Interviewer: What is the target, and where does the binder sit?

Designer: It is nitrous-oxide reductase from Pseudomonadota, possibly just one domain. The site combines loops with neighboring strands. All structures and binding effects here are computed, not measured.

Interviewer: The target sequence is: MTDKLSRRALLGWLLAAAVAPVVRHGDAAAPRVIAVRARRFVFTPDRIALKAGETVLLAMTAEDVVMGFSAPDFKVRADLPPGRTVQVPLTAGKPGSYGFLCDIFCGSGHESMGGTIEVT

The starting 72-residue minibinder is: GDDDDNYVIVYMRRGDRYVEMRVPRSMITFDPDYNENYVPFDIYDPNDGITYRAVGRIVDGKIVIDSYERIQ

The predicted pose of the binder on its target:
């Protein structure tokens, strides 16, 4: 009473589907998110480290008044209205040290409000 | 007007280059007696009640300054 049929045929059918390998697009990893707080007259952090070719997402928040974020060597600027998180993608090019700054007048410390993006 | 008209664009020296500084139009007062080499103006910041003064110049139709100073 043990002359059962082979179950070999069941497995052969399922693997032929080779379905939907699409779930991972070359693992384009979600960009690293860097929180940046802006208040008069400082960005925190005021030094951001990137690797050459890396894309990050700056999650920027102004805490007191409307300010600006400008990184001219990256051709990026954004208004930072208070009470909102503004997401700013940055893609690093060649290694080097590049400045960023507040580009909306915000008071007595405005001229020194900035930081650096260090690309290695 | 447009939201772009809410700012005066001033080019301020940062190291060896000049960069855009957006000044709300409501904060800025130009001296009426200016010329291309002498453009004095005040910036009043209502958030702290401080007045700043700059003396700019016109370069290629743009207002350029090297600094501004608190005057009250």
């Amino acid at each position: 009473m043990t002359d059962k049929l082979s179950r070999r045929a069941l497995l052969g059918w399922l693997l032929a589907a080779a379905v939907a390998p699409v779930v991972r697009h070359g693992d384009a990893a979600a960009p690293r998110v860097i929180a940046v707080r802006a208040r008069r007259f400082v960005f925190t952090p005021d030094r951001i480290a990137l690797k050459a070719g890396e894309t990050v997402l700056l999650a920027m928040t102004a805490e007191d008044v409307v300010m600006g974020f400008s990184a001219p060597d990256f051709k990026v600027r954004a208004d930072l209205p208070p009470g909102r998180t503004v997401q700013v993608p940055l893609t690093a090019g060649k290694p080097g040290s590049y400045g960023f700054l507040c580009d909306i007048f915000c008071g007595s410390g405005h001229e020194s409000m900035g930081g650096t993006i260090e690309v290695t | 007007g447009d939201d772009d008209d809410n700012y005066v664009i001033v080019y301020m020296r940062r190291g060896d280059r000049y960069v855009e500084m957006r000044v709300p139009r409501s904060m800025i007062t130009f001296d009426p007696d200016y010329n291309e080499n002498y453009v004095p103006f005040d910036i009043y910041d209502p958030n702290d009640g401080i007045t700043y003064r700059a003396v700019g110049r016109i370069v290629d139709g743009k207002i350029v300054i090297d600094s501004y100073e608190r005057i009250q």

In the binder, what does S26E do?

Designer: Loop residue Ser26 has no stable target contact, and predicted affinity is essentially unchanged. Glutamate makes none either, so we keep the starting design as our template, the best so far.

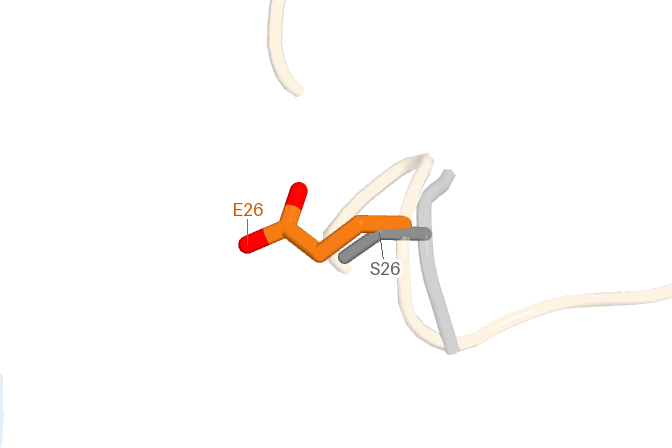
S26E, with no target residue nearby; close-ups show old side chains in gray, new ones in orange and target residues in blue. The close-ups each come from a single predicted structure, whose polar contacts are dashed; the description keeps to bonds found in a majority of the models.

Interviewer: And I43S?

Designer: Ile43, on strand 4, rests against the target's Phe105. The mutation is predicted to weaken binding sharply. No reliable pose emerges, perhaps because small, polar serine cannot cover the aromatic ring.

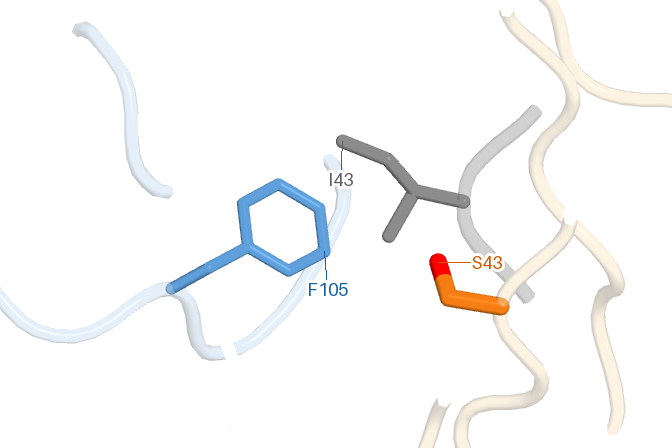
I43S beside target Phe105.

Interviewer: What about D45M, on the same strand?

Designer: Asp45 forms a salt bridge with target Arg40. Replacing it is predicted to strengthen binding, and this becomes the template. Methionine lies against target Phe105 and Cys106, so nonpolar packing seems worth more here than the charge pair. The binder's Arg22 also gains a salt bridge to target Asp103.

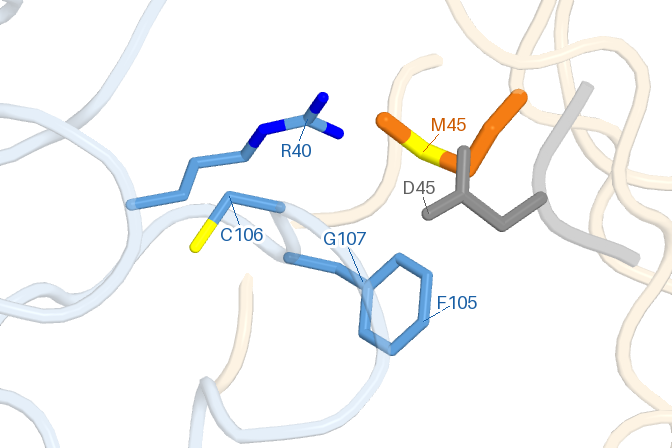
D45M with target Arg40, Phe105, Cys106 and Gly107.

Interviewer: How does R14I/D48N/Y52K/Y68N fare?

Designer: Arg14 hydrogen-bonds to the target backbone at Glu111 and Met113, Asp48 now pairs with target Arg40, and both tyrosines touch target Phe105 and Ser108. The mutant ranks far lower, with no dependable pose. It removes two rings and two charges together, so no single mutation can be blamed.

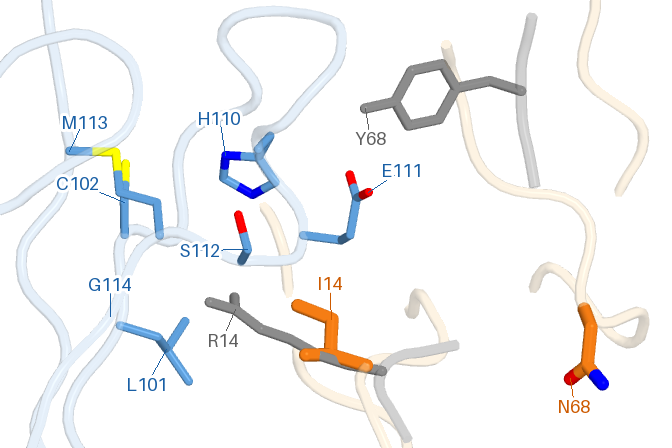
R14I and Y68N near target Leu101, His110, Glu111 and Met113.

Interviewer: And I58L?

Designer: Ile58, on strand 5, lies away from the interface. Predicted affinity holds steady. Leucine is chemically similar and also makes no lasting contact, and the template stays.

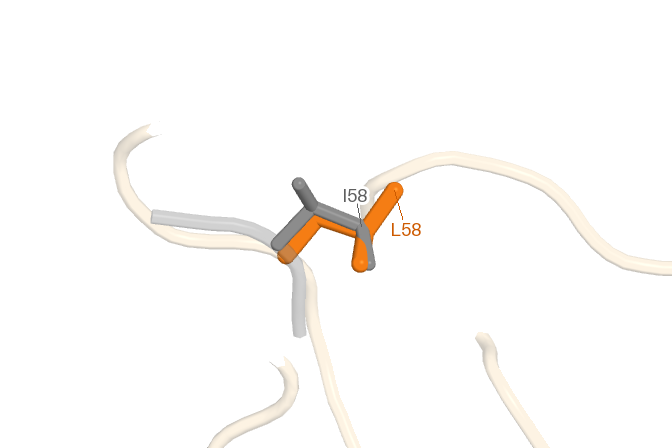
I58L, with no target residue close enough to draw.

Interviewer: What happens with I43A?

Designer: This again replaces the isoleucine against target Phe105, and predicted affinity decreases steeply. Alanine only grazes the ring. Since alanine is nonpolar, this result and the serine one suggest that size matters here.

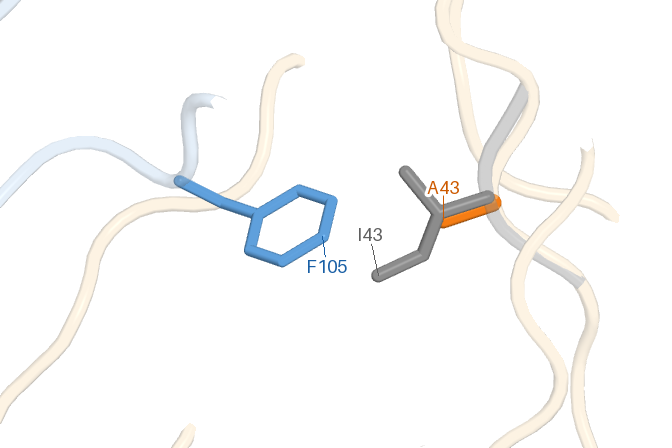
I43A beside target Phe105.

Interviewer: What about M12T/S26E/Y52H/I58L?

Designer: Met12 just brushes target Glu111, while Ser26 and Ile58 make no steady contact. Tyr52, on strand 5, meets target Phe105, Gly107 and Ser108, hydrogen-bonding to the serine's backbone. The combination is predicted to boost binding, and all four mutations enter the template.

His52 keeps the Phe105 and Ser108 packing and hydrogen-bonds to the serine's side chain, while the binder's Tyr68 switches its backbone hydrogen bond from target Gly107 to Glu111. S26E and I58L are neutral alone, so histidine is a plausible contributor, but it is not separated from Thr12, which has no steady contact.

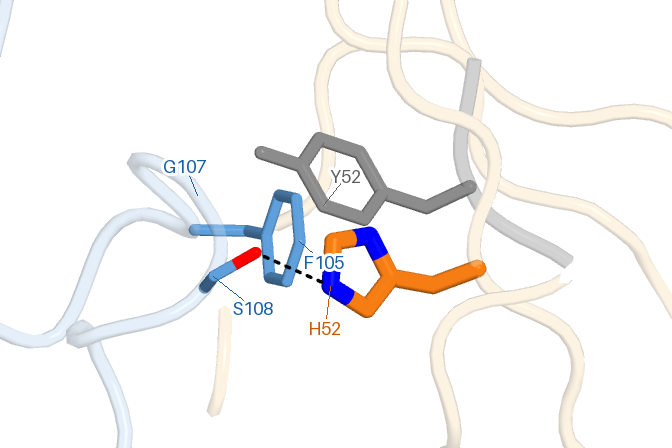
Y52H with target Phe105, Gly107 and Ser108.

Interviewer: And Y7L/I43L/M45E/H52T?

Designer: Tyr7 leans on target Ile104, Ile43 and His52 on Phe105, and Met45 now on Val65 and Cys106. Predicted affinity falls a long way, and the pose becomes uncertain. Losing two rings and putting a charge against a nonpolar patch could each contribute.

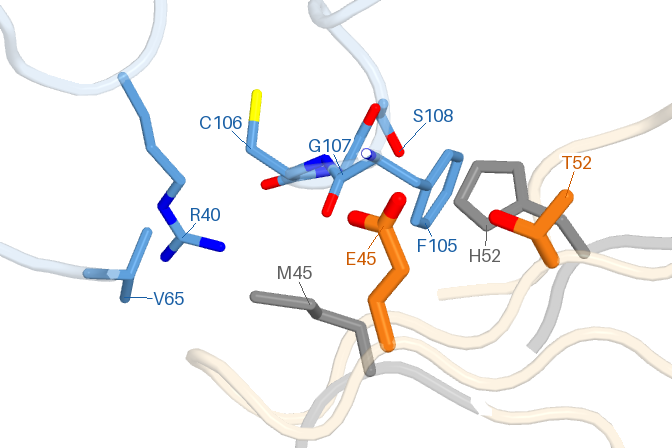
M45E and H52T, overlaid on the earlier pose, with target Arg40, Val65, Phe105, Cys106 and Ser108.

Interviewer: How about R14T/I43L/I50Q/H52Y?

Designer: Besides its backbone bonds, Arg14 on strand 1 lies against target Leu101 and Glu111. Ile43 and His52 touch target Phe105, and Ile50 has no regular partner. This is predicted to diminish binding greatly. Leu43 and Tyr52 still reach Phe105, but Thr14 loses arginine's contacts, making it a likely, though unproven, cause.

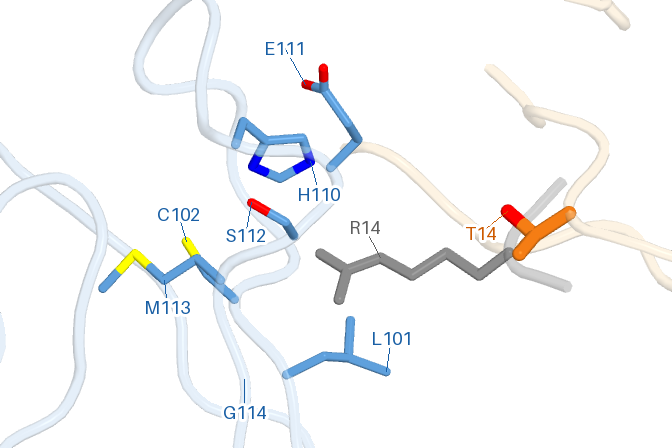
R14T near target Leu101, Glu111 and Met113.

Interviewer: And N35S/M45D/I50V/H52Y?

Designer: Asn35 and Ile50 make no stable contact, Met45 covers target Val65 and Cys106, and His52 bonds to target Ser108. The mutant ranks lower. Asp45 regains the Arg40 bridge at the expense of that packing, and Tyr52 returns to the serine's backbone. Both reverse earlier mutations, which fits the decline without apportioning it.

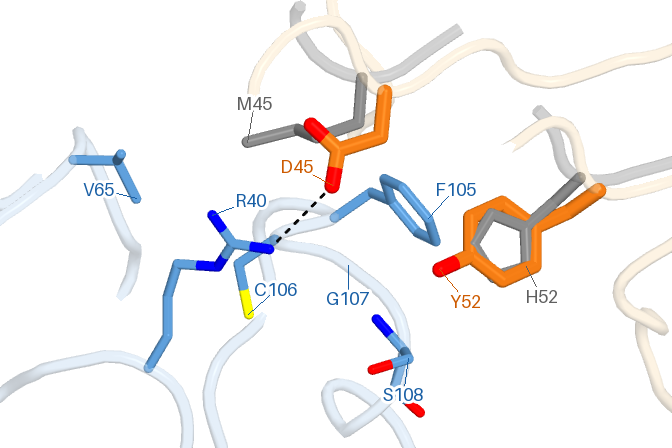
H52Y and M45D with target Arg40, Val65, Phe105, Cys106 and Ser108.

Interviewer: What does E20Q do?

Designer: Glu20, on strand 2, scarcely reaches target Asp103. The mutation is predicted to weaken binding severely, leaving no trustworthy pose. The contacts do not explain this.

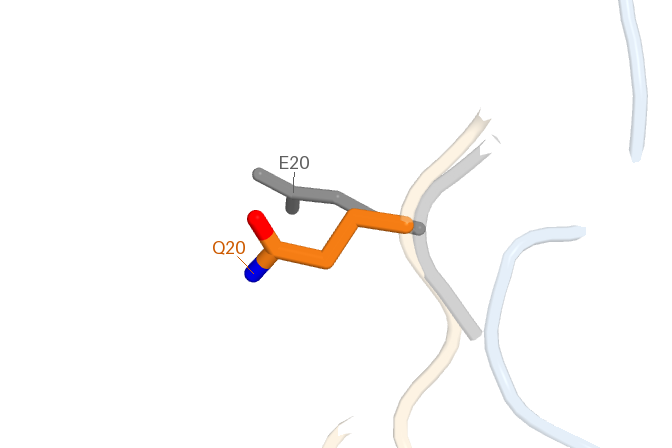
E20Q, with no target residue near enough to show.

Interviewer: And R14V/M21L/N47D/D66N?

Designer: Arg14 holds the target's Glu111 and Met113 backbone, Met21 contacts target Phe105 and His110, Asn47 touches target Val65, and Asp66 has no steady partner. Predicted affinity decreases markedly. Leu21 adds contacts with target Asp103 and Ile104, Asp47 keeps Val65, and Asn66 stays uninvolved. Val14 loses its hold, again casting suspicion on that position.

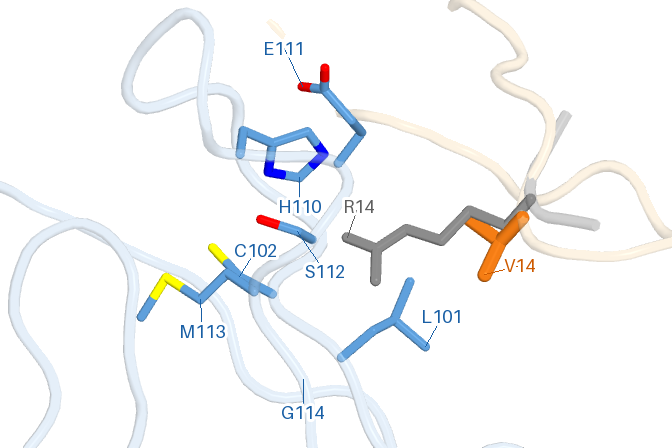
R14V near target Leu101, Glu111 and Met113.

Interviewer: What about D48S?

Designer: Loop residue Asp48 makes the salt bridge to target Arg40. The mutant ranks much lower. Serine finds no partner, and the binder's Asn47 comes off target Val65, so the charge pair probably helps anchor this loop.

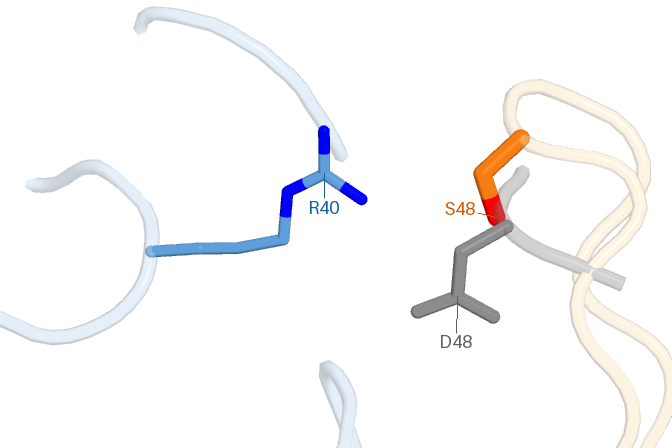
D48S beside target Arg40.

Interviewer: And R22V?

Designer: Arg22, on strand 2, pairs backbone to backbone with target Asp103 and Phe105. Its side chain bridges to Asp103 and touches Ile104 and the like-charged Arg77. Valine is predicted to diminish binding substantially. The backbone bonds survive, but the salt bridge and Arg77 contact go, apparently outweighing any relief from repulsion.

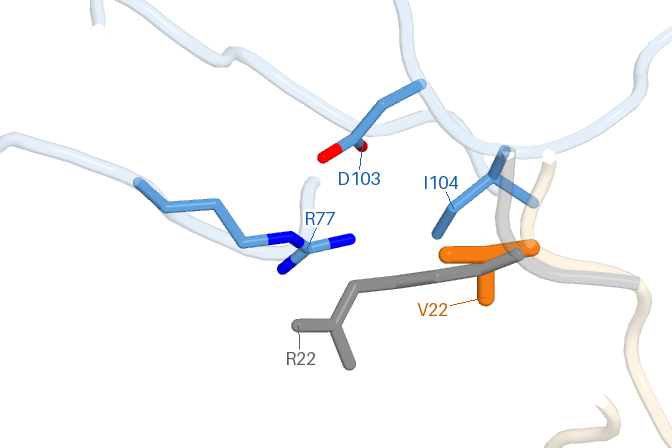
R22V with target Arg77, Asp103 and Ile104.

Interviewer: How does Y7R/R14Q/R22T/I50F compare?

Designer: Tyr7 sits on target Ile104, Arg14 bonds to the Glu111 and Met113 backbone, Arg22 bridges to Asp103, and Ile50 has no lasting contact. Predicted affinity drops heavily. Arg7 pairs with target Asp79 but sits near Arg77, Gln14 keeps only the Glu111 bond, Thr22 lacks the bridge, and Phe50 skims Ser108. The new contacts seem poor compensation.

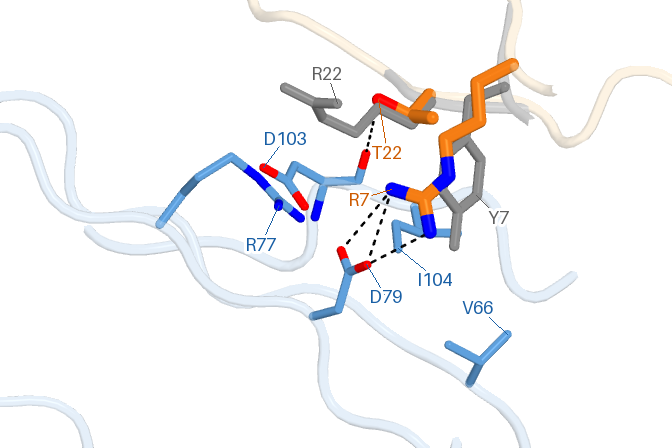
R22T and Y7R near target Arg77, Asp79, Asp103 and Ile104.

Interviewer: And Y7W/R14W/H52K/Y68R?

Designer: Tyr7 meets target Ile104, Arg14 and Tyr68 both bond to target Glu111, and His52 and Tyr68 touch Phe105. This ranks well below the template, and the pose shifts. Trp7 keeps Ile104, but Trp14 moves toward target Pro72 and Phe100, and neither Lys52 nor Arg68 packs against Phe105. Uncovering that ring may be part of the cost.

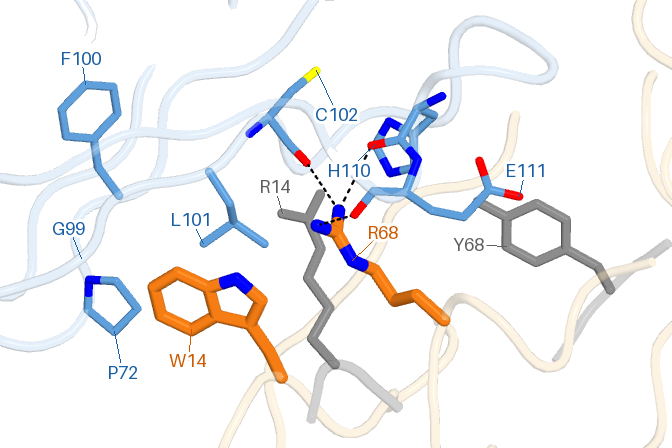
R14W and Y68R with target Pro72, Phe100, Leu101, His110 and Glu111.

Interviewer: What about E20R/M21L/M45D/T51Y?

Designer: Glu20 grazes target Asp103, Met21 contacts Phe105 and His110, Met45 covers Val65 and Cys106, and Thr51 has no stable contact. The combination is predicted to weaken binding considerably. Arg20 hardly engages Asp103, Leu21 adds Ile104, Tyr51 finds no partner, and Asp45 trades packing for the Arg40 bridge. Earlier mutants make positions 20 and 45 the suspects.

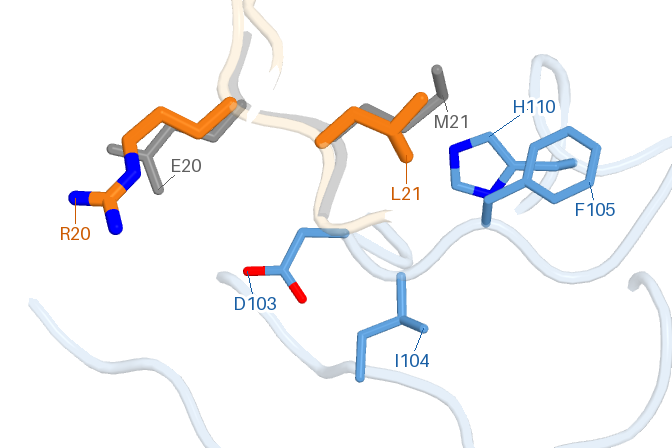
M21L and E20R near target Asp103, Ile104, Phe105 and His110.

Interviewer: Which design is best overall?

Designer: The template carrying M12T/S26E/D45M/Y52H/I58L, which ranks far above the start and has a confidently predicted interface.

Its sequence is: GDDDDNYVIVYTRRGDRYVEMRVPREMITFDPDYNENYVPFDIYMPNDGITHRAVGRLVDGKIVIDSYERIQ

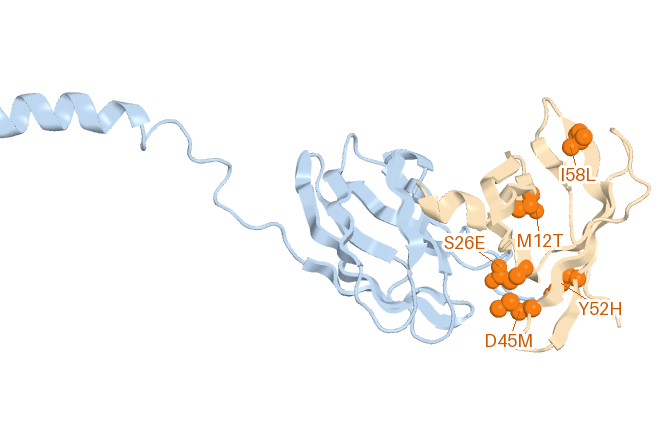
The final complex, with the target pale blue, the binder pale orange and changed side chains as orange spheres.

Interviewer: So what does this target want from a binder?

Designer: The predictions favor surrounding target Phe105 with sizable nonpolar or aromatic side chains, here the binder's Met21, Met27, Ile43, His52 and Tyr68. They favor methionine over aspartate at binder position 45, against target Val65 and Cys106. Around that core, they favor Arg22 paired with target Asp103 and Asp48 with target Arg40. Binder Arg14, reaching the target's Glu111 and Met113 backbone, and His52, bonding to Ser108, also look useful, though both change only in combinations.

The predictions argue against shrinking Ile43, removing either salt bridge, or stripping the rings around Phe105. They also favor keeping Glu20, a reminder that a residue with hardly any target contact can still matter.